Designing a minibinder for a DUF4440 domain-containing protein from Burkholderiales

Target sequence: MPRPLNEQQAIHALYSRMHRAMVASDTRTLASMLTDDFCLVHMTGYDQPRSEWLAHIESGQMRYHNSVEEDVVVKVDGNKATLRGRNRVNADIWGARGIWPLQLDIDLTLHDGQWLMSGARASTY

Starting binder: MSLLEQAKALRKAMEEFVKSGKKEGRAEIMDKKFHELEKLNKEAKNDPDASEVLMEIVLEFGAV

A model of the two together, with the target as the first chain:
């Protein structure tokens, strides 16, 4: 049997809240969802540290205008989980305005009863 | 150098730097490259070929 449905629902809700925080430029809420060593890895292998990603959101270099969820798959294995999320994200990124078909492959760990994102890989679909 | 050539050169420089695995000064070097990307995006508004390459850089290196 897979882990009870409430864990999958909680992780999905966390992903949805992450996108809402991105659109609101709410870096305090984003930081609360991430482990200290969280890193966002891009298709080229560029590993963007948590502090850099959050700083670029605060500075407006990564400005998310809206985000539409298209597909989410969650897998839970004990105190670890993975999530593949696909959103169409309307954003201005380093001077480029567009709608990006963003896929995030997110690793999560359970820490003191709270799921935190420990890493993510960004790609397009 | 055309905007298209500048965009391709920037992409190549970023790819080579990331593939090098160099960690010392990485944040400062990439920050300079991202600001160059921003400058070129603004300059290339009416250059569709350059804009396409610059968009690929954003997808490949930016946290879209």
């Amino acid at each position: 049997m897979p882990r009870p449905l409430n864990e999958q629902q909680a992780i999905h809700a966390l992903y949805s809240r992450m996108h809402r925080a991105m659109v609101a430029s709410d870096t305090r809420t984003l930081a609360s969802m991430l482990t200290d060593d969280f890193c966002l890895v891009h298709m080229t292998g560029y590993d963007q540290p948590r502090s850099e990603w959050l700083a670029h959101i605060e500075s407006g270099q990564m400005r998310y205008h809206n985000s539409v969820e298209e597909d989410v798959v969650v897998k839970v294995d004990g105190n670890k989980a993975t999530l593949r999320g696909r959103n169409r994200v309307n954003a201005d990124i380093w001077g480029a305005r567009g709608i990006w078909p963003l896929q995030l492959d997110i690793d999560l760990t359970l820490h003191d009863g709270q799921w935190l994102m420990s890493g993510a890989r960004a790609s397009t679909y | 150098m055309s905007l298209l050539e500048q965009a391709k050169a920037l992409r190549k420089a970023m790819e080579e730097f990331v593939k090098s695995g160099k960690k010392e000064g990485r944040a400062e070097i990439m920050d300079k490259k991202f600001h160059e990307l921003e400058k070129l995006n603004k300059e290339a508004k009416n250059d569709p070929d350059a804009s396409e390459v610059l968009m690929e850089i954003v997808l490949e290196f930016g946290a879209v």

All structures and binding outcomes here are computed predictions, and none comes from an experiment.

1. The starting binder is the first reference. Its E38, in helix 2, rests against W94 in a target loop. Is the E38D variant a tighter or a looser binder? Neither: predicted affinity is about the same, and the reference stands. The shorter aspartate still reaches W94 and adds a hydrogen bond to the backbone of target G95, to no evident benefit.

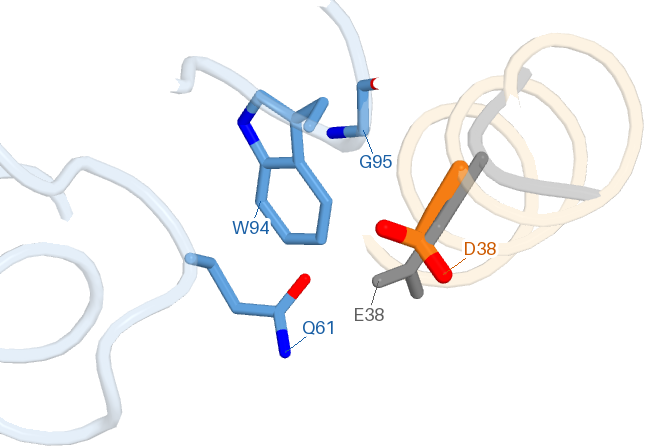
E38D near target W94 and G95, with the old side chain in gray, the new one in orange and target residues in blue. Here and below, any dashes link polar atoms that lie close in one sampled model; the description keeps to bonds found in a majority of the models.

2. Binder A27, in helix 2, only grazes target E52. Does A27R help or hurt? It helps predicted binding, and this variant becomes the reference. Arginine packs against E52, while the neighboring binder R26 gains a salt bridge to E52 and contacts with target Y46 and D47. A long, positive side chain probably suits this acidic patch.

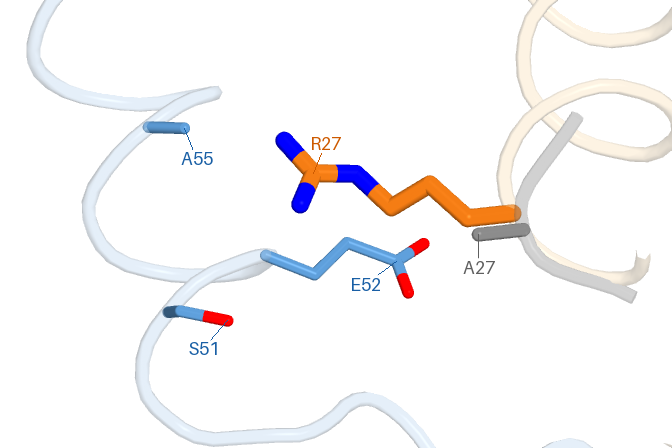
A27R with target S51, E52 and A55.

3. Binder R26 packs against and hydrogen-bonds to target Y46, bonds to the backbone of D47, and forms salt bridges with D47 and E52. Binder E60, in helix 3, lies against target T44 and bonds to it through its backbone. Do R26H and E60Q together give better affinity than the reference has? No, predicted affinity is poorer. H26 keeps only the packing on Y46, and Q60 scarcely reaches target M43 and T44. Losing the salt bridges is a plausible cause, but the two changes cannot be judged separately here.

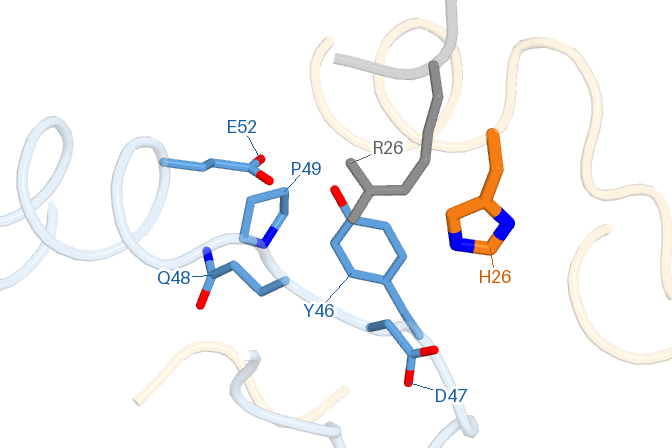
R26H with target Y46, D47 and E52.

4. R26L replaces the same arginine, with its bonds to target Y46, D47 and E52, and leaves E60 alone. Should we be worried or hopeful? Worried, as binding is predicted to worsen. Leucine still leans on Y46 but makes none of the polar contacts, and the bond from binder E60 to target T44 also goes. Position 26 seems to need charge and hydrogen bonding as well as bulk.

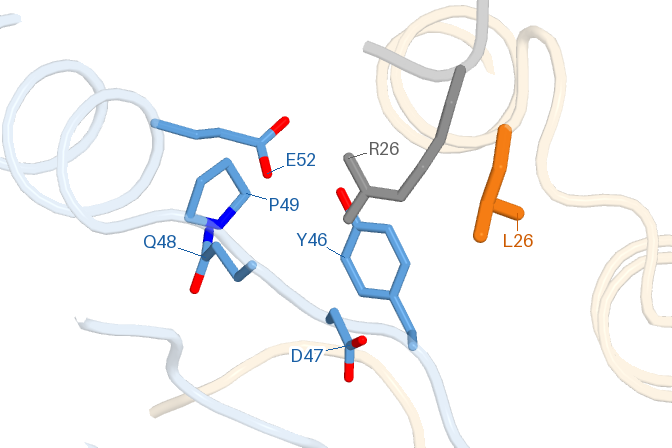
R26L with target Y46, D47 and E52.

5. Binder E60 meets target T44 through packing and a backbone hydrogen bond. Does E60L bind more tightly or more loosely than the reference? Neither, by prediction, so it is not kept. Leucine preserves both contacts, which suggests that the negative charge is dispensable.

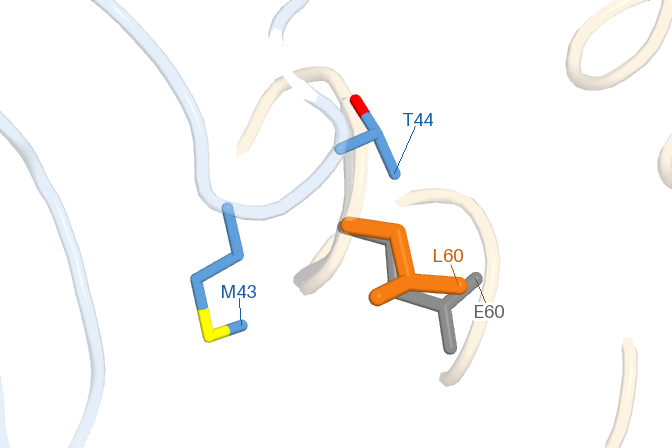
E60L with target M43 and T44.

6. Binder V18, in helix 1, touches target Y46, and binder F34, in helix 2, packs against Y46 and W94. Do V18A and F34Y together help or hurt? They are predicted to hurt. A18 still touches Y46, but Y34 leaves it and lies against target E52, H56 and W94. Binder R26 loses its salt bridge to E52, and R27 its packing there. The added hydroxyl may disturb this patch, though the smaller residue at 18 could also be responsible.

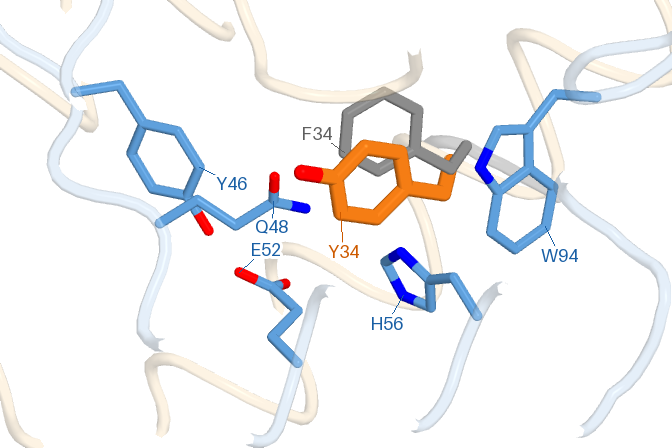
F34Y with target Y46, E52, H56 and W94.

7. The binder's last residue, V64, loosely borders a largely hydrophobic group of target residues, including L40, W53, Y64 and L102. Does V64D improve on the reference's affinity? No, modelled affinity falls. Aspartate packs against target L40, H42 and M62 and makes a backbone hydrogen bond to target Y64. These contacts probably fail to repay the cost of taking a charged side chain out of water.

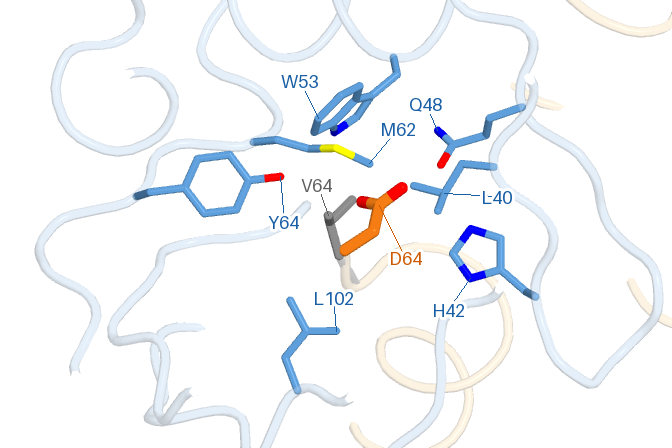
V64D with target L40, H42, W53, M62 and Y64.

8. Binder L37, in helix 2, packs against target W94. Is L37F cause for concern or for optimism? Concern: binding is expected to weaken. Phenylalanine reaches both W94 and A96 on the target, but binder N41 loses its hydrogen bond to the W94 backbone and its contact with G95, and binder F34 comes off target Y46. The larger ring appears to displace its neighbors.

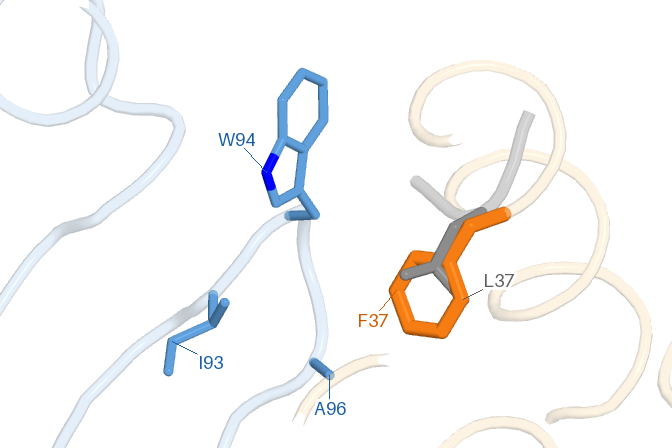
L37F with target I93, W94 and A96.

9. Binder E38 still rests on target W94 in the reference, which now carries R27. Is E38D tighter or looser in this setting? Neither, as computed affinity about matches the reference, and the change is left out. Aspartate again keeps W94 and bonds to the backbone of target G95, and again the extra bond brings no clear gain.

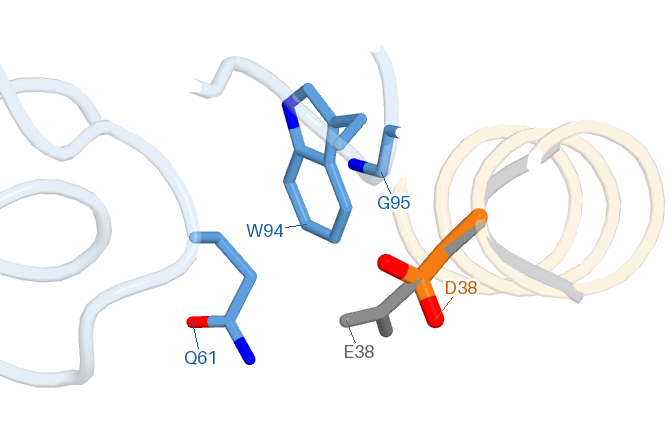
E38D with target Q61, W94 and G95.

10. L37E changes the binder leucine that sits against target W94. Does it help or hurt? It hurts predicted binding badly, and the model cannot place the binder with confidence. A carboxylate is probably a poor substitute for a hydrocarbon against the tryptophan ring. Together with L37F, this suggests that the site is selective for both size and hydrophobicity.

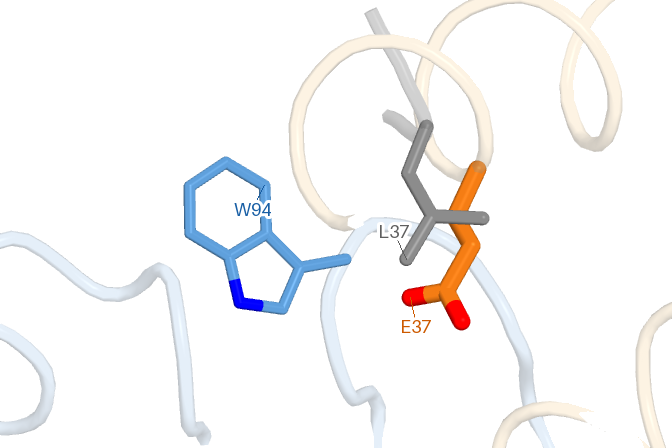
L37E with target W94.

11. Binder E38 touches target W94, while binder G62, in helix 3, is only faintly in contact with target H42, M62 and I93. Do E38D and G62A together give better affinity than the reference has? Yes, predicted affinity is far better, and both enter the new reference. D38 bonds to the target G95 backbone as before, and A62 adds only a light touch on W94. Binder K23 gains a salt bridge to target D47 and binder V64 packs on target H42, although R26 loses its bridge to E52. Since E38D alone made little difference to the same reference, G62A is the likely source, by itself or in combination. Alanine may steady the helix where glycine leaves it flexible.

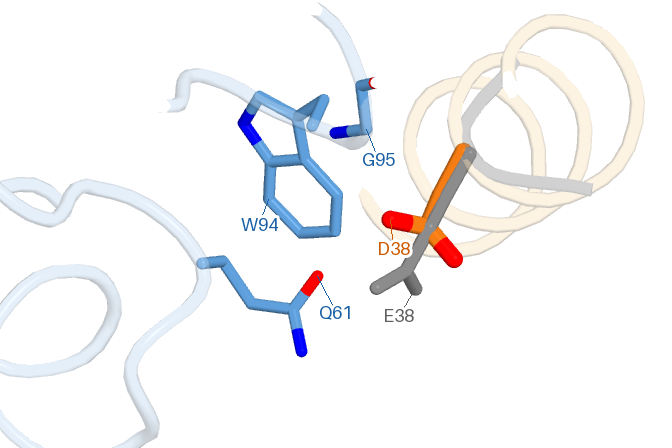
E38D with target Q61, W94 and G95.

12. Binder N41 hydrogen-bonds to the backbone of target W94 and packs on G95 and A96. Binder A62 sits lightly against target H42, M62, I93 and W94. Does binding stand to suffer or to benefit from N41R with A62N? It is predicted to suffer greatly, and no reliable complex emerges. Arginine may be too long to reproduce the backbone bond, and asparagine may be too large or polar for position 62. Either or both could be at fault.

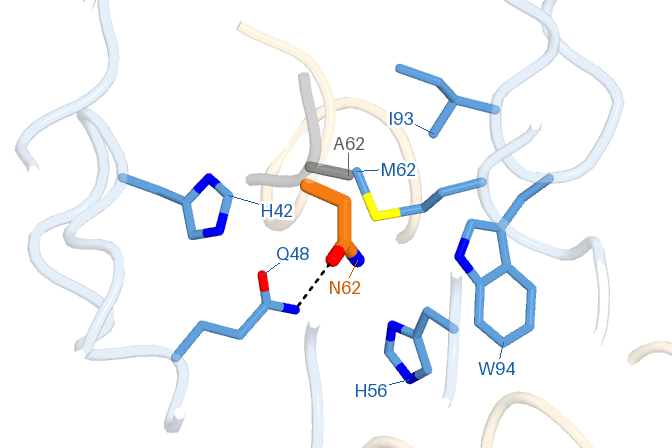
A62N with target H42, M62, I93 and W94.

13. Binder M30, in helix 2, lies against target Y46. Is M30I a tighter or a looser binder than the reference? Looser, in the prediction. Isoleucine keeps the contact, but farther away binder M55 leaves target W100, and binder V64 trades target H42 for M62. A stiff, branched side chain may shift how the binder sits, though the local contacts do not explain the loss.

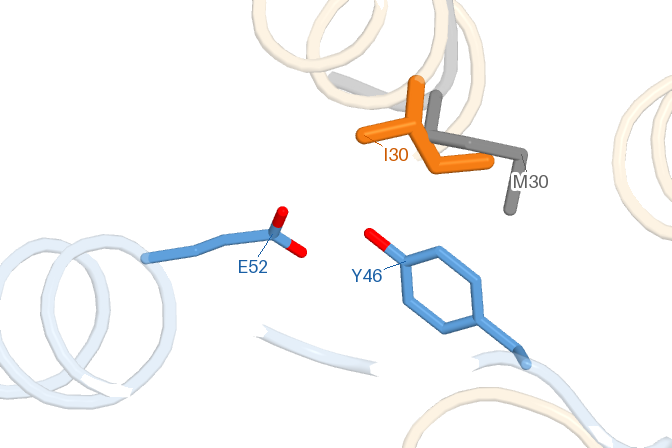
M30I with target Y46 and E52.

14. Binder R27 packs against target E52. Does R27K help or hurt? It hurts computed binding. Lysine keeps both the charge and the packing, so the contacts offer no clear explanation. With arginine ahead of both alanine and lysine, its broad guanidinium group may matter more than positive charge alone.

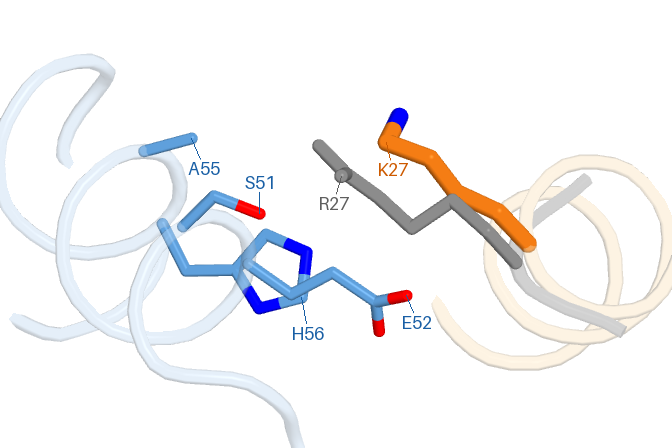
R27K with target S51, E52, A55 and H56.

15. Binder D38 packs on target W94 and bonds to the backbone of G95. Does D38G offer better affinity than the reference? Yes, predicted affinity improves, and this variant becomes the reference. Glycine gives up the bond and hardly reaches W94. Elsewhere, binder R27 gains a salt bridge with target E52, binder D31 is no longer close to that like charge, and binder A63 packs on target L102, while the binder's V58 and V64 each lose some packing. Removing the acidic side chain may let the binder settle into a better position.

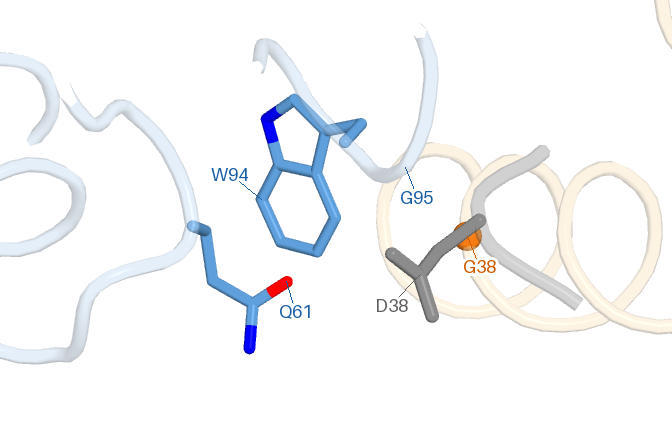
D38G with target Q61, W94 and G95.

16. Binder D31, in helix 2, hydrogen-bonds to target H56. Should D31Y worry us or encourage us? It should worry us, since predicted binding is much worse. Tyrosine finds no stable partner on the target, and the salt bridge from binder R27 to target E52 disappears. A short hydrogen-bond acceptor seems to fit here in a way that a large ring cannot.

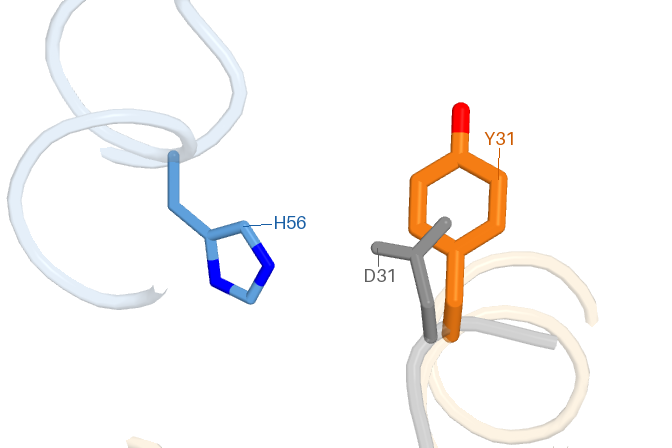
D31Y with target H56.

17. Binder E60 still packs on target T44 and bonds to it through its backbone. Does E60D make the binder tighter or looser? Looser, according to the model. Aspartate retains both contacts, but the binder's V18, R27 and A63 lose their packing on target G45, salt bridge to E52 and packing on L102, respectively. Leucine was tolerated here earlier, so aspartate's shortness or weaker preference for helices may be the cause.

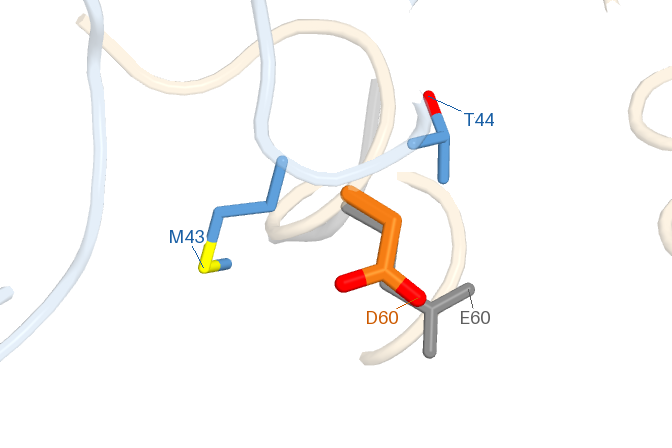
E60D with target M43 and T44.

18. Binder H35, in helix 2, touches target W94. Does H35I help or hurt? Neither: predicted binding is about level, and the reference stays. Isoleucine only brushes W94, which suggests that the histidine contact contributes little.

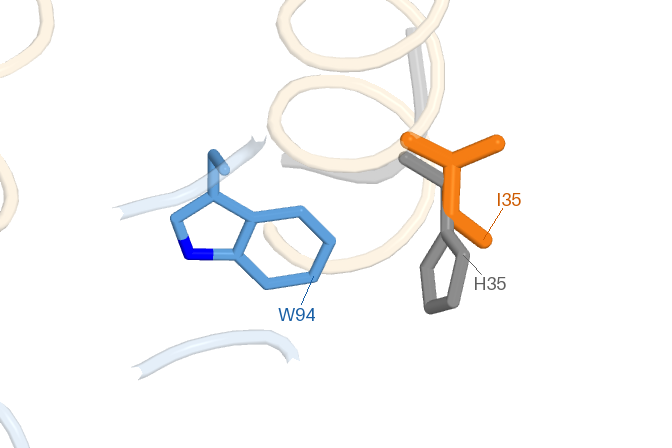
H35I with target W94.

19. Binder F34 now packs against target Y46, H56 and W94. Does F34V give better affinity than the reference has? No, predicted affinity is far poorer, and the binding arrangement becomes uncertain. Valine is probably too small to span these aromatic residues as the phenyl ring does.

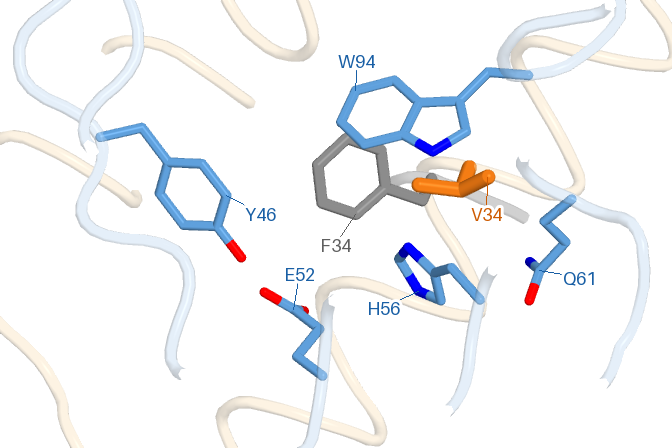
F34V with target Y46, H56 and W94.

The best design is variant 15, which differs from the start by A27R, E38G and G62A. Its interface is modelled with confidence, and its predicted binding is far better than the starting binder's.

Final sequence: MSLLEQAKALRKAMEEFVKSGKKEGRREIMDKKFHELGKLNKEAKNDPDASEVLMEIVLEFAAV

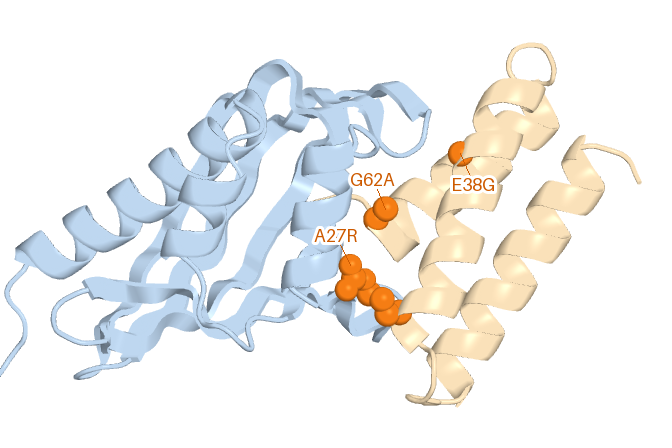
The final complex, with the target in pale blue, the binder in pale orange and the side chains that differ from the start as orange spheres.

The predictions favor a hydrophobic face on helix 2 against the target's Y46 and W94, with phenylalanine at binder position 34, leucine at 37 and methionine at 30. Beside it they favor arginines at 26 and 27, facing target D47 and E52, and aspartate at 31 for target H56. Binder N41 bonds to the W94 backbone, though it was never changed alone. Position 38 does best as glycine among the residues tried, and 35 tolerates isoleucine.

Along helix 3, the binder's M55, V58 and L59, none of them varied, cover target I93, A96 and W100. The predictions favor glutamate or leucine at 60, next to target T44, probably alanine at 62, and valine over aspartate at 64. They argue against acids at 37 or 64, large rings at 31 or 37, a small residue at 34, and loss of charge at 26. Even the conservative changes R27K, M30I and E60D are predicted to weaken binding.